Scientist: The target is the TnpV protein of Pseudoramibacter alactolyticus, or possibly one domain of it. Its sequence is: MAAGNLWHRRLLHSLPDDPEEEQRPIGAWGRRHLRYIREYRKRLYNSLLLGGKLNNYLADLNKQAEKMFSWLVKELDEKEGITETLKEENQMLWVQRMNAVRKTAIGIVNNDLICA

The starting design is a 94-residue minibinder: MLRRFLRKLLKPIDSHGNDPLAPIYFLFYIIILHGAADEDDSGEDDEEIARRVFRRMESVYRRYASFLSNKEAKKKLEELMRKLRKAFEEFLKS

The predicted pose of the binder on its target:
């Protein structure tokens, strides 16, 4: 089963069961994106709201934003040489690099997905 | 029309279920969804929307290709972009 395609099916195909969609949490990324589309993407916002798809869209987006953030942190950690060796040899630098990676990853998710 | 073009872009993205490139596929999906919404919202014609959609997909490709450490994943992403470019060029000819 291709679990990675569920967001495709929910967003592209109208489903008759609305109650399941009303219960899903939208998370911090979802709330930030909601603010953005309400202000800067009004047609998209209204279409999702009137079509009964807004909550599912935001919940799906939040799940994918969390996955994207985790993926970016992993890739950037590898590129920046954040290792247990670095932690043992220079814990202050290790913390500084870890924080910088997370800040960069947050910025990328915001720029490419949440405020786009 | 534009809607059919956008659906053609989704085919290659949808075929990669348990793919390590899943975050990039989702970004492409969001770009496509926003392009469909823009059909109603902007003053742009179908060709202008399609060009903007494809340019944004290329921008995502260039950014995330530079982040990928896995050579096989890079090759997959390059192959996907080739398919998307072909679909875009076919749309421009129609």

What is the site like?

Colleague: It is mostly helical, mixing hydrophobic target residues such as W7, L11, Y57, M68 and W71 with charged ones such as R41, R43 and D112. Every structure and outcome here is computed, with no binding measurements behind it.

Scientist: Each round mutates the template, meaning the best binder so far. Are D14E, L27Y and R63Q favourable or unfavourable for binding?

Colleague: Unfavourable, by prediction. In the template, D14 hydrogen-bonds through backbone to target N5, L27 rests against target M68, D112 and L113, and R63 forms a salt bridge with target D112. The variant cannot be placed reliably. Tyrosine may crowd its neighbours, and glutamine lacks the charge for a salt bridge.

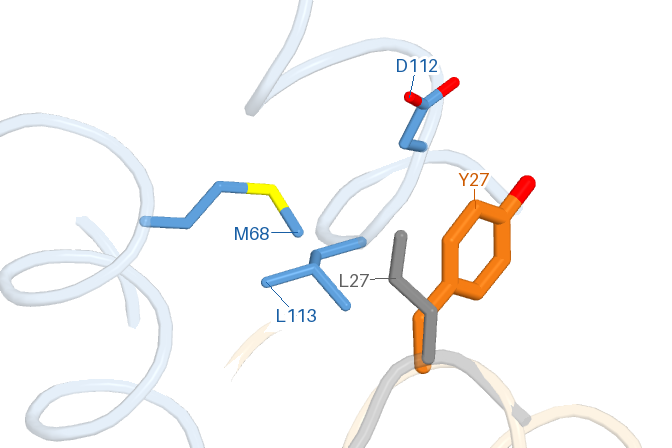
L27Y beside target M68, D112 and L113, with the old side chain gray, the new one orange and target residues blue. Each close-up shows one of several predicted models, with close polar atoms joined by dashes; the discussion ignores those that don't recur across predictions.

Scientist: Suppose F26V, Y29I and R56W go in. What happens to binding?

Colleague: It would probably weaken. In the binder's second helix, F26 touches target W7, L61, Q64 and L113, whereas valine keeps only Q64. Isoleucine gives up the hold Y29 has on target W7, L11 and L12. W56 settles against target A116, but that may not repay the loss of two aromatic rings.

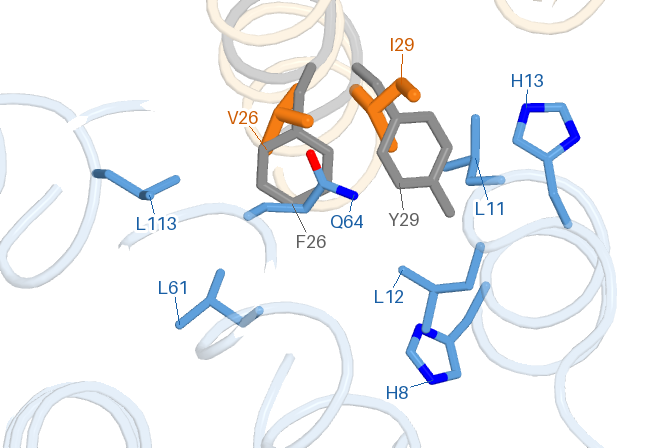
F26V and Y29I with target L11, L12, L61, Q64 and L113.

Scientist: Are P23A, F26R and R63H an upgrade over the template?

Colleague: No, they're a large predicted downgrade, with no dependable pose. P23 ordinarily meets target M68. Arginine brings charge to the largely hydrophobic surroundings of F26, and histidine, shorter and mostly neutral, is a poor substitute in the bridge to target D112. Any of them could contribute.

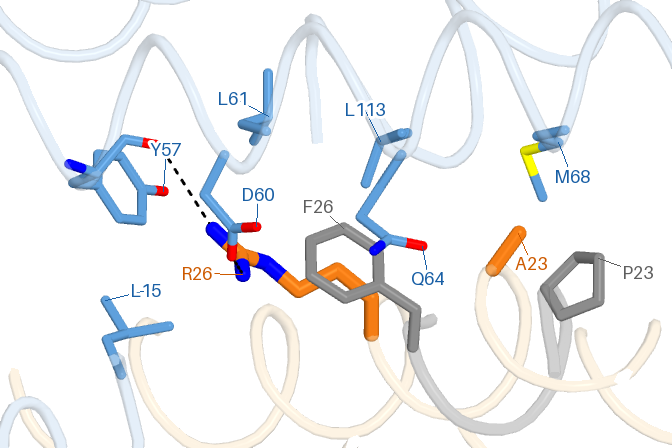
F26R and P23A with target L61, Q64, M68 and L113.

Scientist: Does a variant with F26K, H34I and Y64R lose affinity?

Colleague: No, predicted affinity is about preserved. K26 retains only target Q64, and I34 trades target R41 and L44 for glancing contacts. Y64, in the third helix, lies against target W71, L72, I108 and D112, of which arginine keeps just W71. The binder shifts, with R3 reaching target W7, so a different fit may compensate. The template stays.

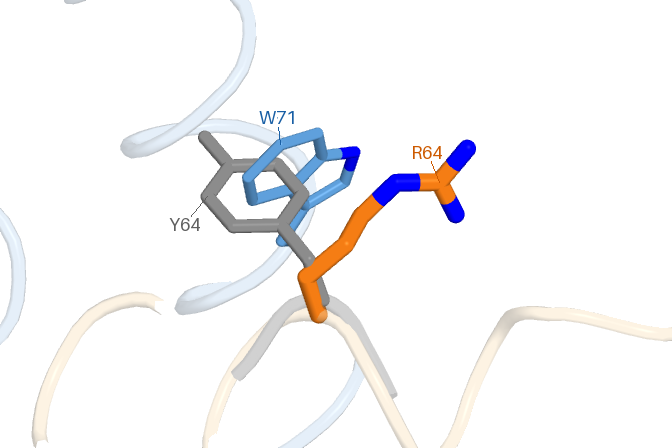
Y64R beside target W71, with the old binder laid onto the new pose.

Scientist: How would you rate A22S, S42P and F67L for binding?

Colleague: The prediction is favourable, and they enter the template. S22 and the loop residue P42 now brush target Q64 and R43 respectively. F67 sits firmly against target L72, L76 and I108, while leucine only grazes that area. These contacts don't explain the gain, though proline might stiffen the loop.

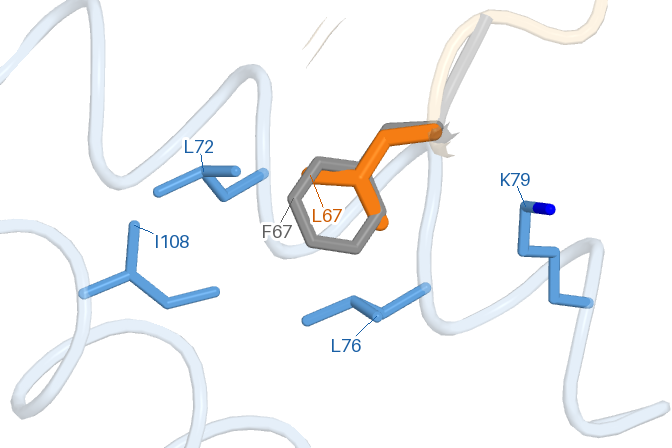
F67L with target L72, L76, K79 and I108.

Scientist: What would F26L, Y29H and I30L do?

Colleague: Binding would likely weaken a great deal. L26 keeps most of the ring's partners but loses target L61. H29 lets go of target W7 and L11, and position 30 moves from target Y57 to L113. Even these conservative swaps seem to loosen the second helix's hydrophobic fit.

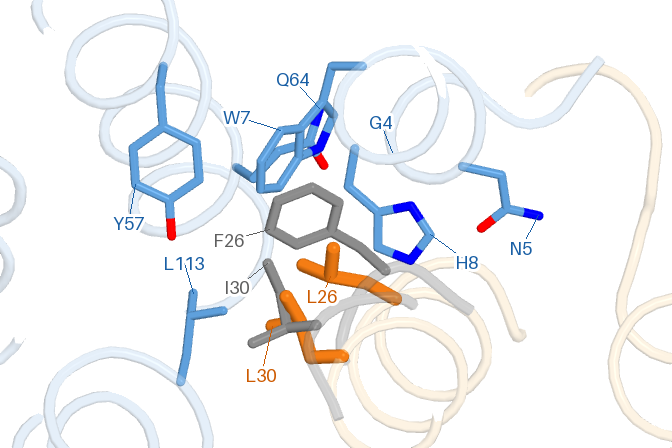
F26L and I30L with target W7, Y57, Q64 and L113.

Scientist: Would D14P, G17L and I24E be an upgrade?

Colleague: No, a steep downgrade is predicted, and the binding mode becomes uncertain. D14 has no stable partner in this template, G17 skims target G4, and I24 touches target W71. Proline could disturb the first helix, leucine could strain a glycine loop, and glutamate replaces a hydrophobic contact with charge.

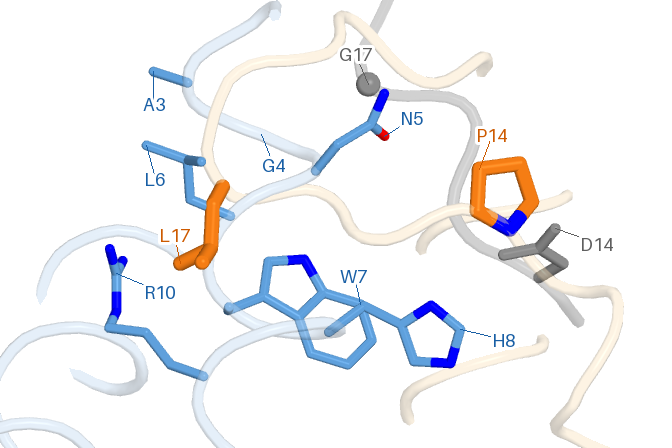
G17L and D14P near target G4, N5, W7 and H8, with the variant laid onto the earlier design's pose.

Scientist: Do F26W, D40Q and L67V cost affinity?

Colleague: Yes, much of the predicted affinity is lost, and no convincing complex emerges. Tryptophan may be too bulky between target W7, L61, Q64 and L113. D40 and L67 make only light contacts, near target R43 and L72 respectively, but their mutations can't be cleared of blame.

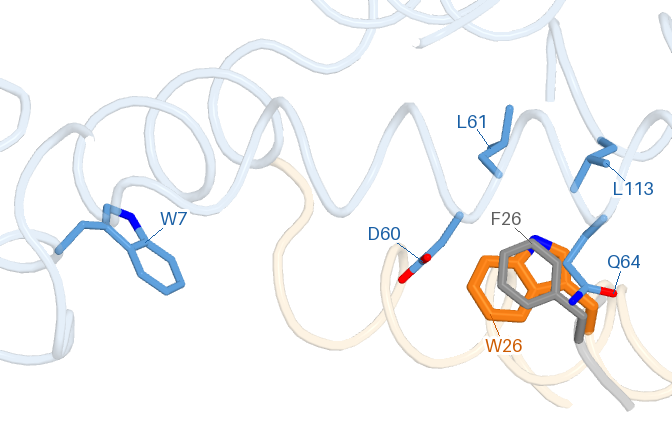
F26W with target W7, L61, Q64 and L113.

Scientist: Are L27A and I30V favourable or unfavourable?

Colleague: Favourable in the model, so both are carried forward. The smaller side chains touch more lightly, A27 at target M68, D112 and L113, and V30 around target Y57. Meanwhile F26 leaves target L113 and gains Y57 and D60, and S22 hydrogen-bonds to target Q64. Less bulk plausibly lets the helix seat better.

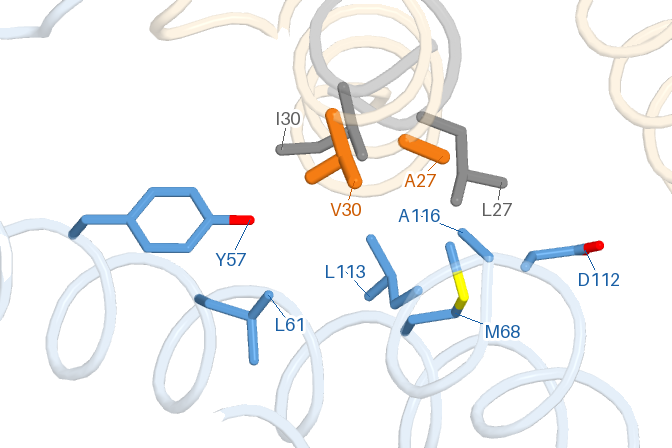
L27A and I30V with target Y57, M68, D112 and L113.

Scientist: Suppose we introduce F26M, R63S and Y64E.

Colleague: Binding would probably fall sharply, and the pose is unresolved. The mutations remove the ring against target Y57 and L61, the salt bridge to target D112, and the ring against target M68, W71 and I108. Glutamate at 64 might also repel D112.

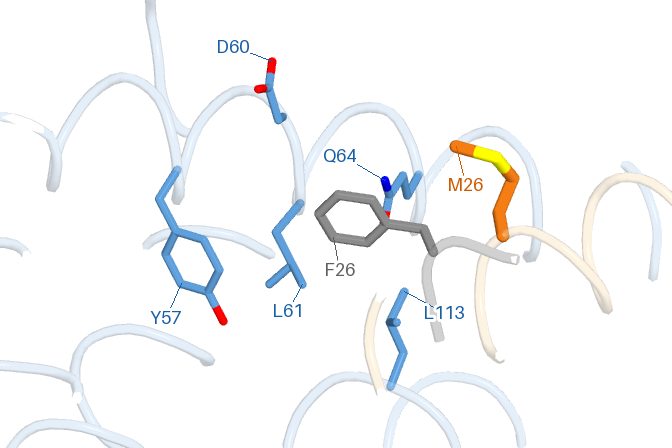
F26M with target Y57, D60, L61 and Q64.

Scientist: Do L6P, R7Y and R56Y improve on the template?

Colleague: No, they're predicted to be far worse. Y7 gains a hydrogen bond to the backbone of target R10 and touches target L11. Y56 replaces a charge close to target R41 with a hydrogen bond to the backbone of target N111. Those contacts don't explain the drop. Position 6 has no steady partner either way, but proline may disrupt the first helix.

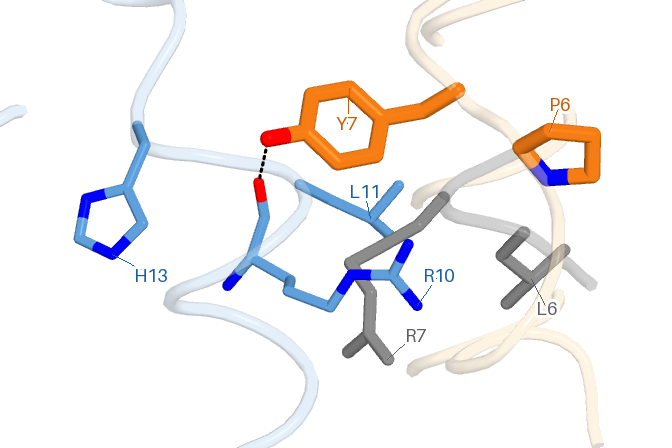
R7Y and L6P near target R10, L11 and H13, with the old binder laid onto the new pose.

Scientist: Does the P23D and A36V variant lose affinity?

Colleague: Yes, heavily, according to the prediction, which finds no trustworthy pose. P23 nestles against target K67 and M68, and aspartate may suit the methionine poorly despite the nearby lysine. A36 has no stable target contact, though branched valine is less comfortable in a helix.

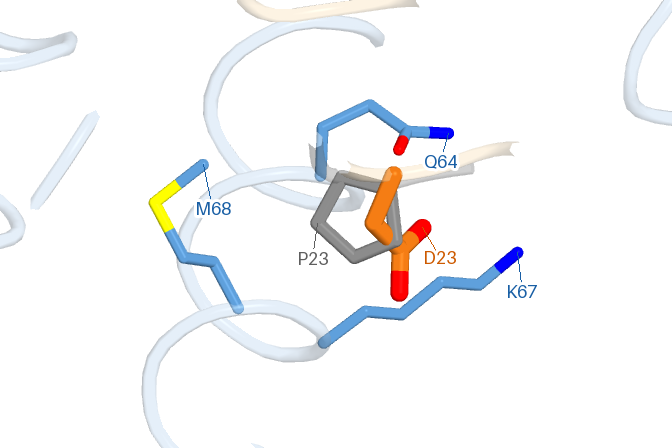
P23D with target Q64, K67 and M68.

Scientist: What is the verdict on L33Y and P42Q?

Colleague: Strongly unfavourable for predicted binding. L33 leans on target Y57, but tyrosine finds no lasting partner, and Q42 loses proline's slight touch on target R43. Binder F26, Y29 and H34 also lose contacts, suggesting that the larger ring or the altered loop unseats the second helix.

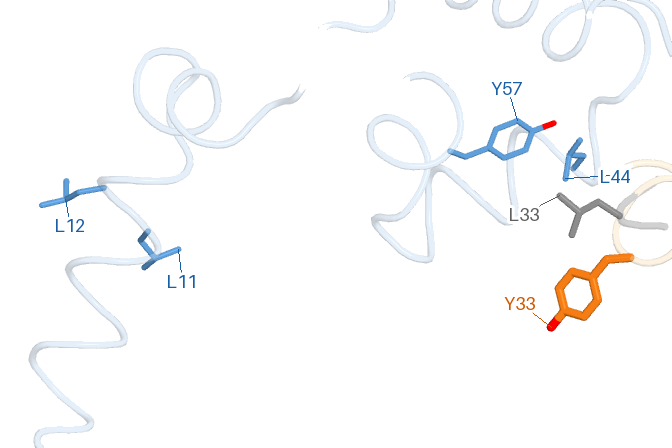
L33Y with target L11, L12, L44 and Y57.

Scientist: What if L6F, P23S and A27I are introduced?

Colleague: Probably little change in binding, so the template stays. F6 gains target W7, S23 keeps target M68 while hydrogen-bonding to Q64, and I27 presses more firmly on target D112 and L113. However, S22 loses its bond to Q64, and F26 moves from target Y57 back to L113. The gains and losses may cancel.

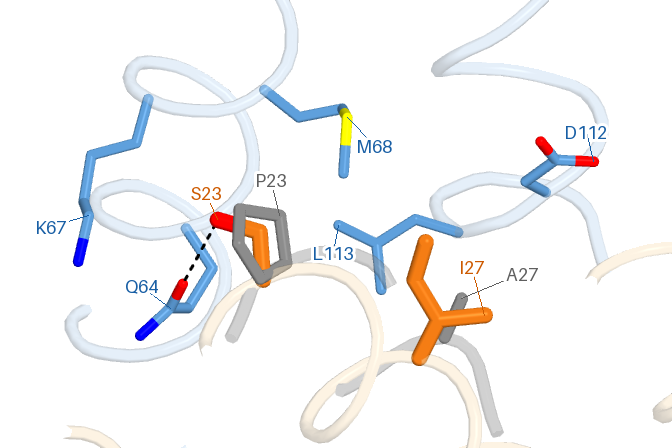
P23S and A27I with target Q64, M68, D112 and L113.

Scientist: Are L6V, S22E and D38S an upgrade?

Colleague: No, they're a predicted sideways move and aren't kept. E22 preserves the hydrogen bond to target Q64 and adds a salt bridge with target K67. S38 turns a faint contact with target R43 into a backbone hydrogen bond, while V6 stays uninvolved. F26 loses target Y57, which may offset the polar gains.

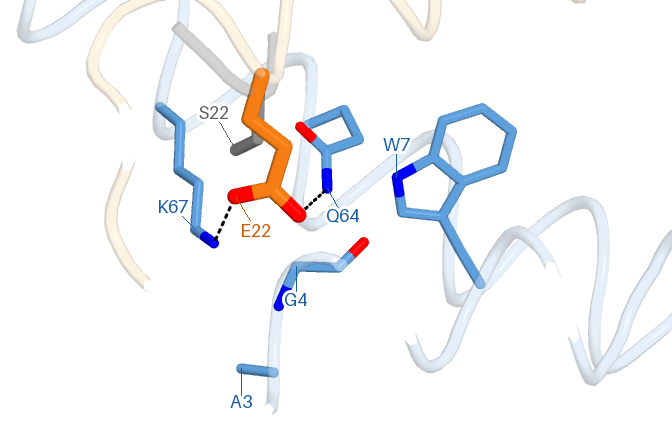
S22E with target G4, Q64 and K67.

Scientist: Is affinity lost with R4E, E39M and Y64F?

Colleague: No, predicted affinity rises, and this becomes the template. F64 gives up the hydrogen bond to target D112 but keeps M68, W71 and I108 and adds L72, a hydrophobic patch that should suit a plain ring. M39 reaches target W7, where glutamate had no steady partner. Position 4 makes no stable contact before or after. The credit can't be divided among them.

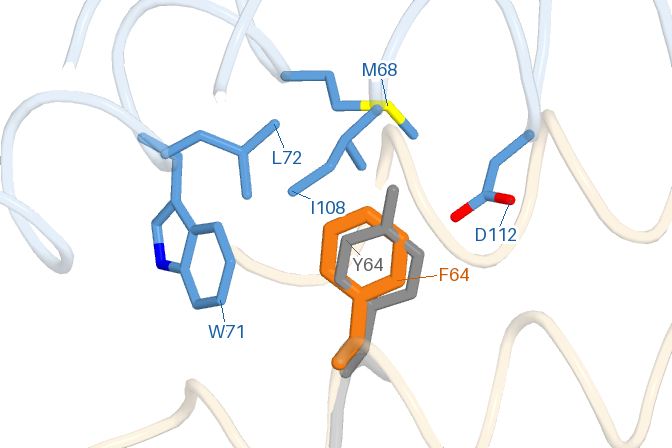
Y64F with target M68, W71, L72, I108 and D112.

Scientist: Are F26H and D41A favourable or unfavourable?

Colleague: Neither; the prediction looks neutral, and the template stands. H26 keeps target Q64 but loses Y57, D60 and L61, and A41 gives up aspartate's salt bridge with target R43. Backbone hydrogen bonds to target H8 and L11 also go. The contacts don't explain why so little changes.

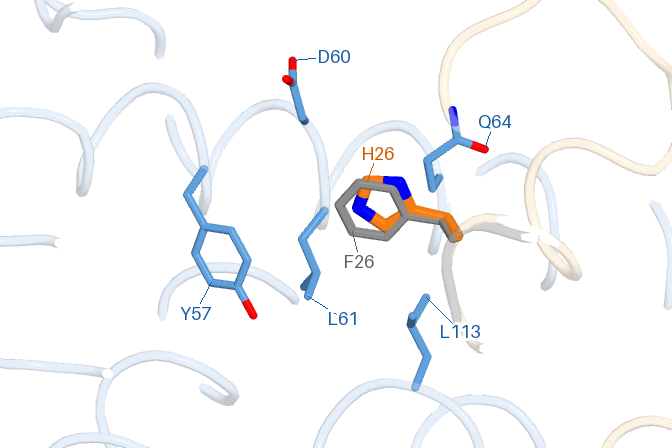
F26H with target Y57, D60, L61 and Q64.

Scientist: Suppose the first helix takes L6M and L10Y.

Colleague: Binding would likely stay much the same, so neither is adopted. M6 meets target W7 and Y10 meets target L11, just as the leucines do. Binder I32 gains target L11 while L33 loses target L12. These positions seem to accept other large, mostly hydrophobic side chains.

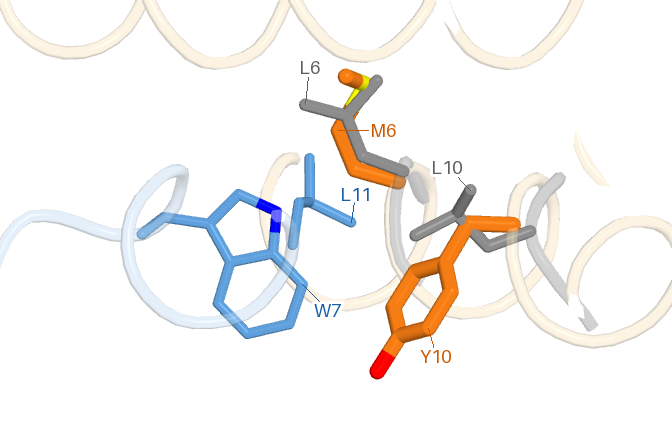
L10Y and L6M with target W7 and L11.

Scientist: Would F26H, S66P and E90D be an upgrade?

Colleague: No, they're a predicted downgrade. H26 again keeps only target Q64. S66 has a backbone hydrogen bond to target K79, whereas proline merely grazes it, and position 90 has no steady contact either way. Since F26H also appears in a neutral variant, the accompanying mutations probably matter, with proline in the third helix a plausible cause.

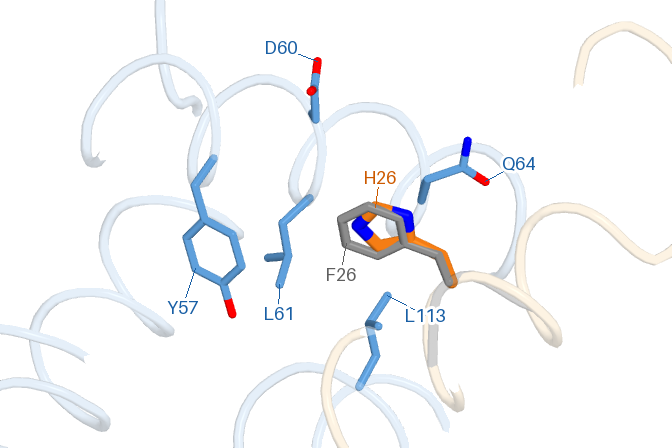
F26H with target Y57, D60, L61 and Q64.

Scientist: Which design comes out best overall?

Colleague: The one carrying R4E, A22S, L27A, I30V, E39M, S42P, Y64F and F67L. It is predicted to bind far better than the start, with a confidently modelled interface. Its sequence is: MLREFLRKLLKPIDSHGNDPLSPIYFAFYVIILHGAADMDDPGEDDEEIARRVFRRMESVYRRFASLLSNKEAKKKLEELMRKLRKAFEEFLKS

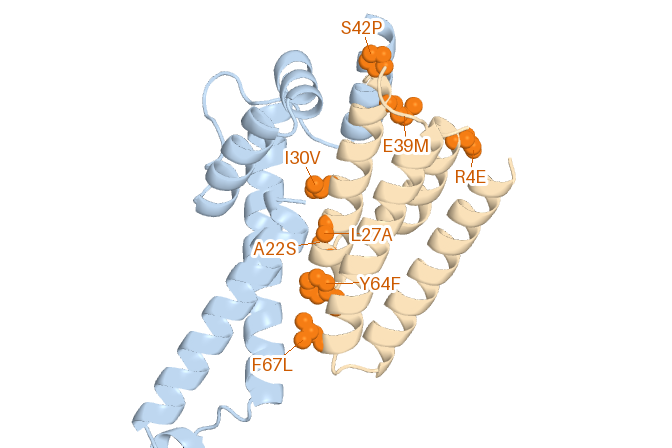
The whole final complex, with the target pale blue, the binder pale orange and side chains that differ from the start as orange spheres.

Scientist: So what does this target want from a binder?

Colleague: The predictions favor a largely hydrophobic second helix, with phenylalanine at 26 against target Y57 and L61, leucine at 33 against target L11, L12 and Y57, and small residues at 27 and 30. Y29 is worth keeping near target L11. No variant replacing F26 is an improvement, although two hold level. On the third helix, they favor phenylalanine at 64 in the patch around target W71 and arginine at 63 paired with target D112.

Around that core, the best model has S22 bonding to target Q64, D41 pairing with target R43, and hydrophobic residues at 6, 10 and 39 covering target W7 and L11. The predictions argue against large rings at 27 and 33, acidic residues at 23, 24 and 64, and new prolines within helices. Extra polar contacts alone don't ensure a gain. Since every round combines mutations, these preferences for single positions remain inferences.